# Side-chain edits in a minibinder for a YdeI/OmpD-associated protein

The target was the bacterial protein annotated "Bacteriocin-protection, YdeI or OmpD-Associated".

Target sequence: MSKKVTFDAVIIQHGNMNAGYVKFPYDVQELYGVKGQVKVKALIDGKVTYRGSLAKMATPFHVLGITQAIRKELGKELGDTIHIVLEQDKEPREVILPQEVIALFSKHPKAKAFFDKLSYTDRKEYIVWITSAKREETKQNRLNLLIEKLENGRKLNDK

Starting binder: MDPEFRRILREVERLFRRYPLEEAKRRAARLVEEAPPEDAGSRELAAAMMEQEYLRELARRRRR

In silico complex, binder last:
Amino acid sequence: MSKKVTFDAVIIQHGNMNAGYVKFPYDVQELYGVKGQVKVKALIDGKVTYRGSLAKMATPFHVLGITQAIRKELGKELGDTIHIVLEQDKEPREVILPQEVIALFSKHPKAKAFFDKLSYTDRKEYIVWITSAKREETKQNRLNLLIEKLENGRKLNDK
Amino acid sequence: MDPEFRRILREVERLFRRYPLEEAKRRAARLVEEAPPEDAGSRELAAAMMEQEYLRELARRRRR
């Protein structure tokens, strides 16, 4: 069972933008044992359920983004206080592989082995790159590059 | 800063160095669309961060 926490927080405006977040008042690594970003589910003001992430944005603390849609549903604005009940979201997060990728990996076990060791985010970046190709020629080129990059131990955006 | 936001900011800054302002904005938006933050809250914060950088760079280029 993930540890559930309860706190009140002010919706802080990000710069001068119509975008908001709340400061998470606990240490995420101490509380959940996770470095960096952590997936969470939150119940806000006892009525709005939100599945999101705690992340740092050039700050010493993690934040939870509070969307315009959430604020409208709550009847709240930037600067208002909300009540949050939050726990780690441990639902599996799998990247659905296109059949073409599955078939390709069956022929390239070294590439598959490296791919399977990547984080969810890195795996998703590769797959979105493949599926976003608008032309078949582009997709085929990206499939070839996928294998080449993975066999050389590279993430999609490694330099 | 978490790697996701750092990646986005770094790429936005790179694009502003390479392209005319409106082209850089379109390319930055496409880059995020191809690998967006998974949750809506993080996506809105990333979009706000990009718009803030765009407005800052626009103001910079309008000075003589």

Nothing was measured in the laboratory: all structures and binding outcomes were computed predictions.

## The central helix and its surroundings

The first mutant, M1I+A48R, changed binder Met1, which lay against target Met57 and Ala58, and Ala48 in binder helix 3, which rested on target Met17. With these edits, predicted binding weakened sharply. No reliable bound arrangement emerged. Arginine may have been too large for alanine's place, though either edit could have been responsible.

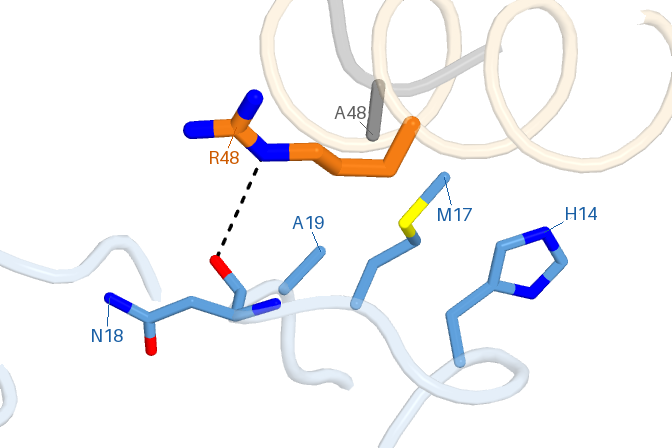
A48R near target His14 and Met17, with the old side chain gray, the new one orange and target residues blue. These views use one predicted model apiece and draw its polar contacts as dashes; a bond that most other predictions lack is treated as absent in the text.

In A40K+L55E, binder Ala40 had grazed target Tyr50 and Thr67, and binder Leu55 had grazed target Met17. The pair was predicted to be highly beneficial relative to the start, and became the baseline. Both new side chains made only marginal contact, but the binder shifted: its Glu4 met target Gln37 and its Glu38 settled against target Lys39 and Gly52, while its Asp39 lost hydrogen bonds. The gain may have come from this repositioning.

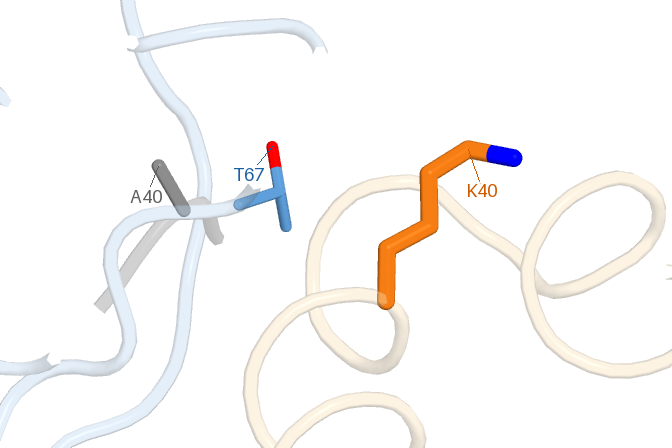
A40K beside target Thr67.

E38Y+A48Q replaced binder Glu38, which formed a salt bridge with target Lys39, and the alanine against target Met17. The expected effect was much weaker binding. The mutant could not be placed with confidence, perhaps through lost charge pairing, crowding, or both.

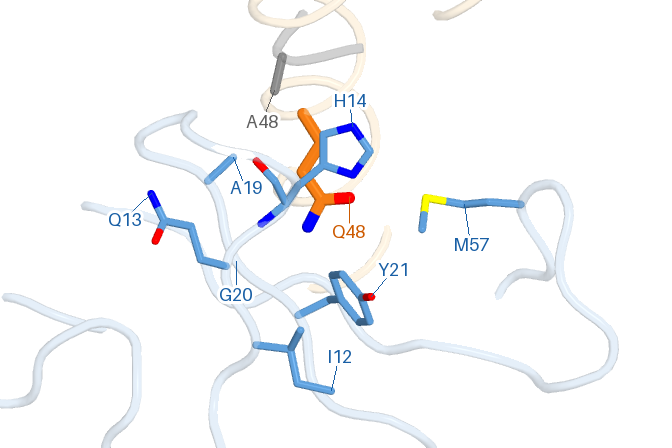
A48Q with target His14, Ala19 and Tyr21.

E34M+S42Y altered two glancing contacts, binder Glu34 with target Val128 and binder Ser42 with target Gln37 and Ser53. With this pair, modelled binding weakened. The methionine reached target Lys124 and Glu125, and the tyrosine hydrogen-bonded to target Gln37. However, the binder moved and its first two residues lost contacts, which possibly outweighed those gains.

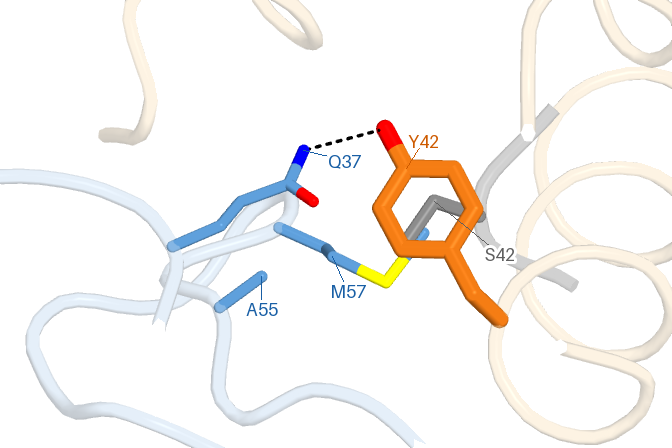
S42Y with target Gln37, Ala55 and Met57.

## The amino terminus and helix 2

In F5Y+A35L, binder Phe5 had leaned on target Met57, while binder Ala35 had no regular partner. The edits were predicted to be strongly detrimental relative to the baseline. Tyrosine kept the methionine contact and leucine brushed target Lys124, but the binder shifted. Its Asp2 lost a backbone hydrogen bond to target Lys56, suggesting a loosened amino terminus.

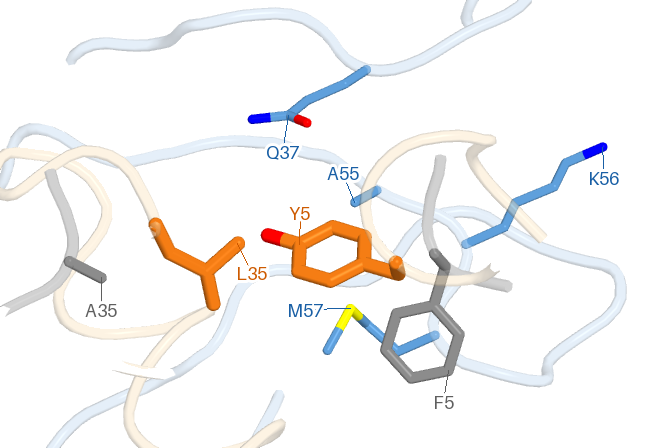
F5Y+A35L, with target Lys56 and Met57.

E33R+E34K+P37A changed binder residues that only skimmed target Lys134, Val128 and Arg51, respectively. Computed binding was neither stronger nor weaker, and the baseline stayed. Alanine remained near target Arg51, and neither new positive side chain found a lasting partner, which probably explained why reversing their charges mattered little.

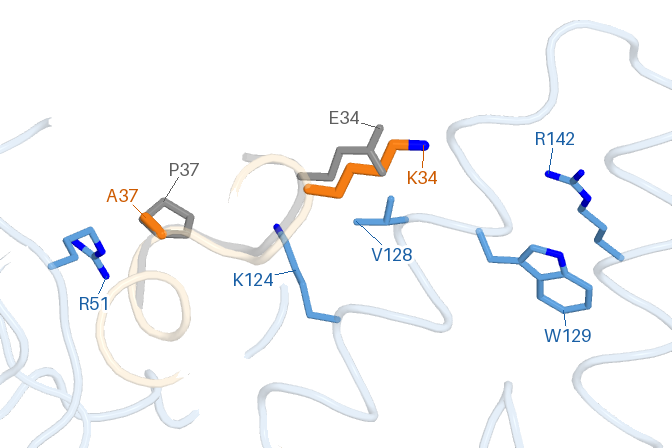
E34K and P37A, with target Arg51 and Val128.

Before D2T+A29E+R43Y, binder Asp2 lay against target Gly36, Ala55 and Lys56, binder Ala29 had no stable contact, and binder Arg43 formed a salt bridge with target Glu125. With these edits, predicted binding improved, and all three entered the baseline. Threonine preserved most of aspartate's contacts, while the other new residues made no persistent ones. The binder shifted, bringing its Phe5 onto target Ala55 and its Glu34 backbone into a hydrogen bond with target Ser132. A better overall fit may have repaid the lost salt bridge.

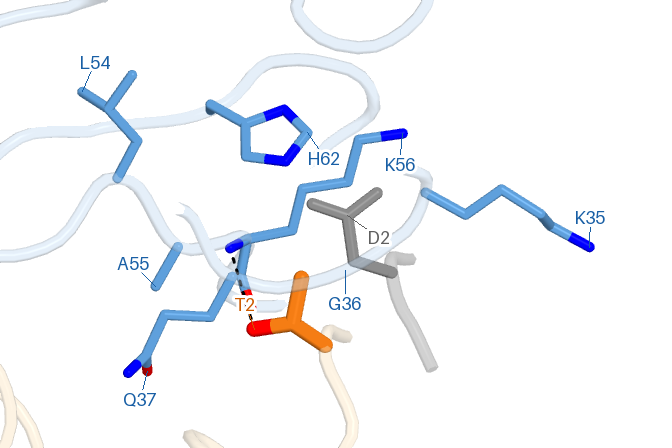
D2T with target Gly36, Ala55 and Lys56.

## The packing face of helix 3 and its edges

G41L+A48Y enlarged binder Gly41, in faint contact with target Tyr50, Gly65 and Thr67, and binder Ala48, against target Met17. The pair was expected to be very detrimental to binding. No dependable complex was found, plausibly because bulky side chains held the helix off the surface.

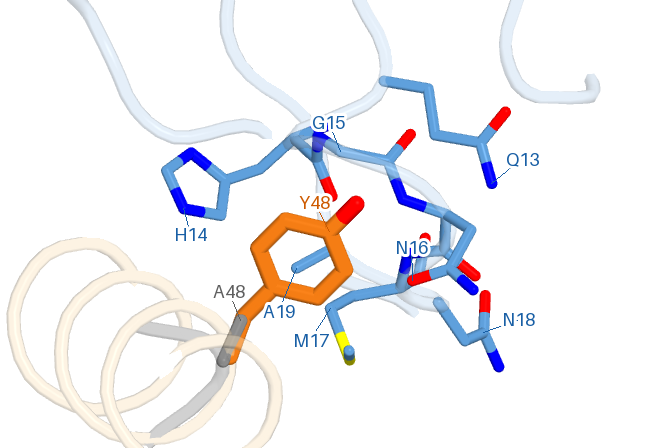
A48Y with target His14, Met17 and Ala19.

E13R+A47L+E55L changed two binder positions without steady partners and reverted binder Glu55, which grazed target Asn16 and Met17. The predicted effect was essentially unchanged binding, so the edits were not kept. The restored leucine only brushed target Met17. This hinted that A40K had mattered more than L55E earlier, although neither was tested alone.

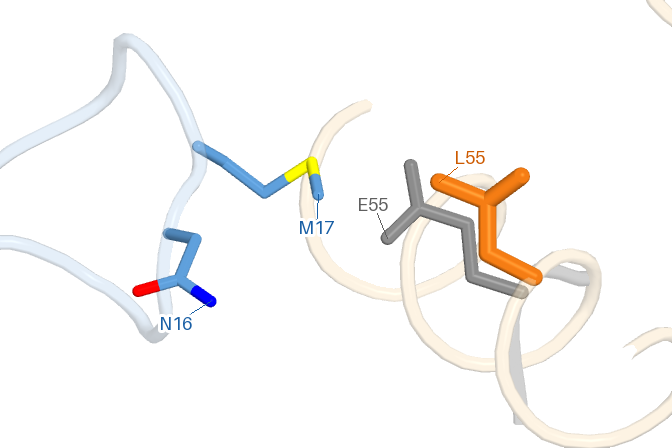
E55L beside target Asn16 and Met17.

In K40E+L45V, binder Lys40 had sat near the like-charged target Lys134, and binder Leu45 had nestled among target Ala19, Gly20, Tyr21 and Met57. With both edits, computed binding fell steeply. Glutamate merely skimmed target Thr67, and valine retained only target Met57. Valine, one carbon shorter, probably underfilled this patch, though the charge reversal may also have hurt.

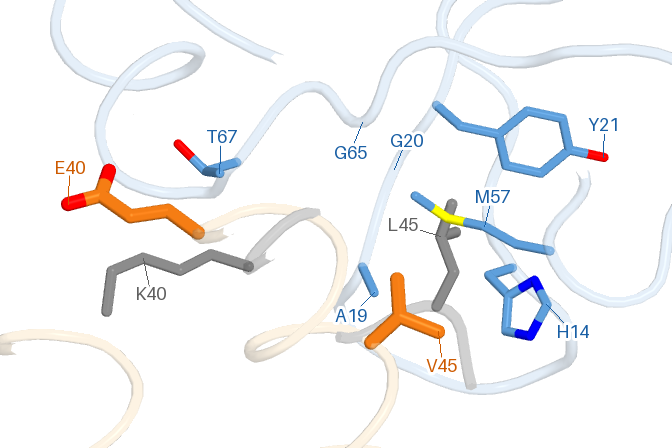
K40E+L45V, with target Tyr21, Met57 and Thr67.

E34R+Q52L replaced binder Glu34, hydrogen-bonded to target Thr138 and through its backbone to target Ser132 and Arg142, and binder Gln52, hydrogen-bonded to target His14. The pair was predicted to be neutral and was not carried forward. Arginine had no lasting contact, while leucine still lay on target Met17. The lost bonds were perhaps dispensable, or offset by a new salt bridge from binder Glu38 to target Arg93.

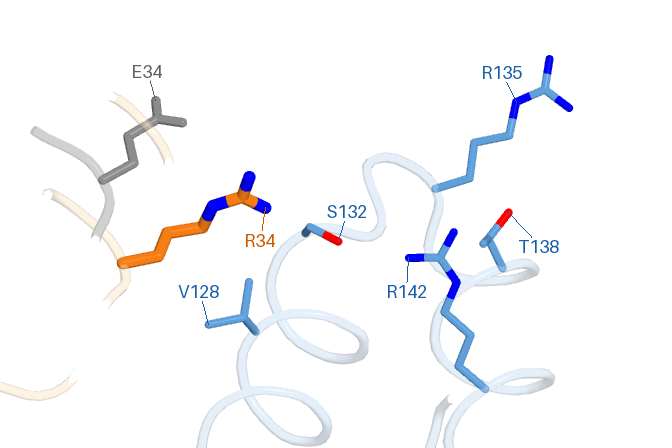
E34R with target Ser132, Thr138 and Arg142.

## The acidic and nonpolar contacts of helix 3

E4D+E38Q+K40Y altered binder Glu4, against target Gln37, binder Glu38, paired with target Lys39, and binder Lys40, near target Lys134. The modelled effect was far weaker binding. Aspartate kept its contact and tyrosine grazed target Thr67. Glutamine preserved the backbone bonds to target Ser53 but, being uncharged, lost the salt bridge, a plausible part of the cost.

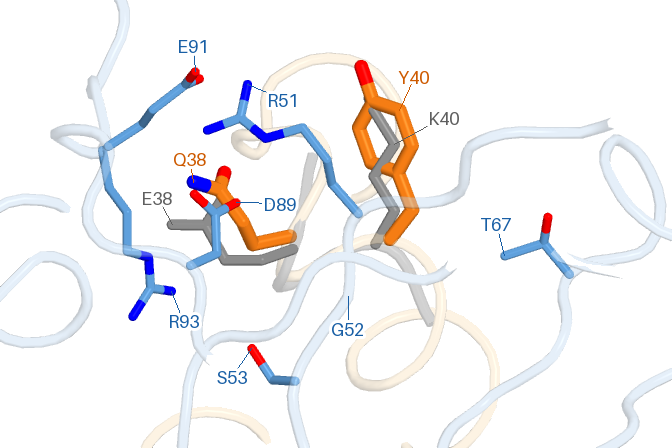
E38Q and K40Y, with target Arg51, Ser53 and Thr67.

L45S+A48L changed the binder's leucine on the patch around target Tyr21 and its alanine on target Met17. With these edits, expected binding dropped greatly. The complex had no well-defined arrangement. A small polar serine would cover the patch poorly, and leucine might crowd the next helical turn.

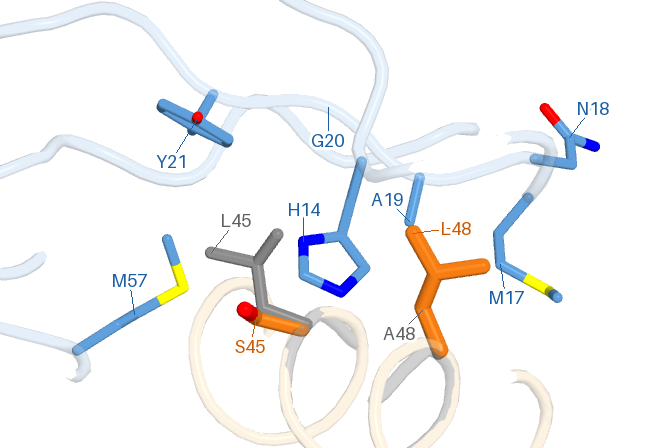
L45S+A48L, with target Met17, Tyr21 and Met57.

In E33R+E38L, binder Glu33 had brushed target Lys134, and binder Glu38 had bridged to target Lys39. The pair was predicted to be detrimental relative to the baseline. Arginine found no steady partner, while leucine kept the packing and backbone bonds without the charge pair. Since E33R had appeared in a neutral mutant, the missing salt bridge was the likelier cause.

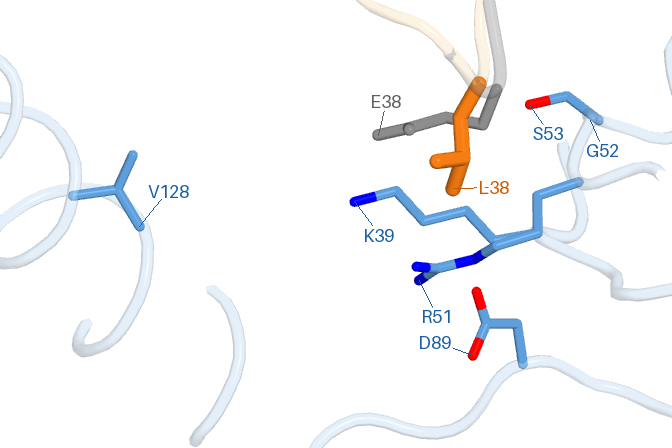
E38L with target Lys39, Arg51 and Ser53.

M1E+A48L replaced the binder residues resting on target Met57 and Met17, respectively. The computed effect was a large loss of binding. No trustworthy placement remained to explain it. Crowding at binder position 48 fitted every mutant tried there, but putting a charge beside a nonpolar methionine could also have contributed.

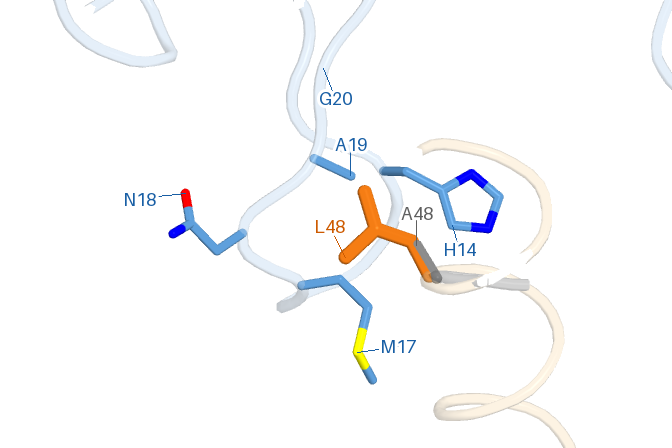
A48L with target His14, Met17 and Ala19.

E38L+E44Q removed the charges of binder Glu38, paired with target Lys39, and binder Glu44, which paired with target Arg71 and lay along target Thr67 and Gln68. With both edits, predicted binding weakened severely. Both salt bridges vanished and the binder moved, taking leucine to target Arg51, Arg93 and Tyr120 and glutamine toward target Ala19 and Gly20. The two charges may have held the helix in register.

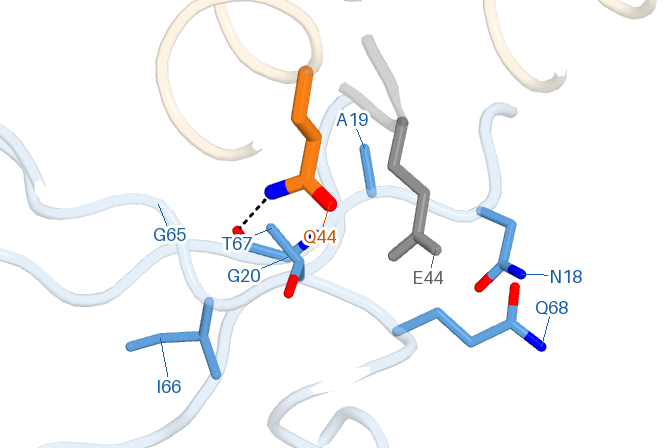
E44Q with target Ala19, Gly20 and Thr67.

P37A+E44I+L45I changed binder Pro37, lightly touching target Arg51, along with the glutamate paired with target Arg71 and the leucine on target Tyr21. The combination was expected to be highly detrimental. Its bound position was uncertain. P37A had been tolerated in another mutant, so suspicion fell on the lost charge or on isoleucine's branching close to the backbone.

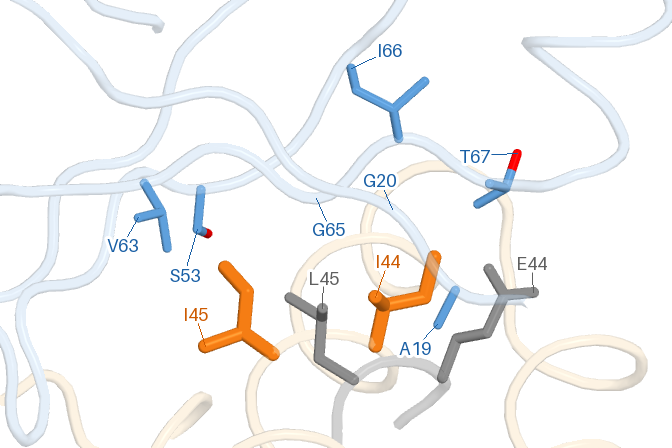
E44I and L45I, with target Ala19, Gly20 and Thr67.

## The interface as a whole

The best design carried A40K+L55E and D2T+A29E+R43Y, and was predicted to bind far better than the start.

Final binder: MTPEFRRILREVERLFRRYPLEEAKRRAERLVEEAPPEDKGSYELAAAMMEQEYERELARRRRR

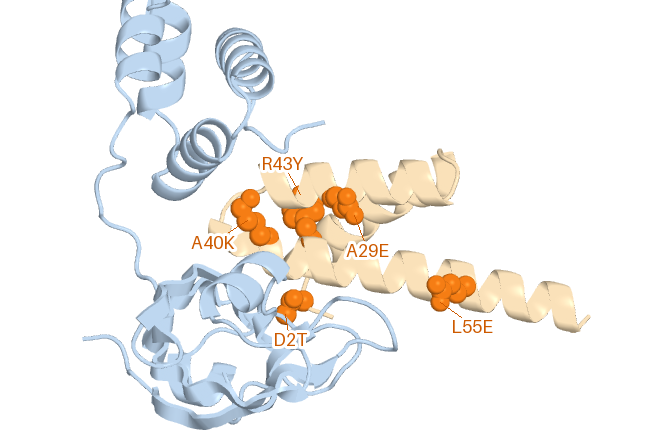
The final complex, with the target pale blue, the binder pale orange and side chains that differ from the start as orange spheres.

The predictions favored a binder whose helix 3 offered glutamates at 38 and 44 to target Lys39 and Arg71, leucine at 45 to the patch around target Tyr21 and Met57, and a small alanine at 48 to target Met17. They also favored keeping binder Met1, Thr2 and Phe5 against target Ala55 to Met57, and retaining binder Lys40, although its contacts did not explain why.

Binder positions 33, 34, 37, 52 and 55 appeared more forgiving. The predictions argued against enlarging binder Ala48, shortening its Leu45, neutralizing its Glu38 or Glu44, or adding contacts at the expense of its amino terminus. Because edits always came in groups, each single-position preference remained an inference.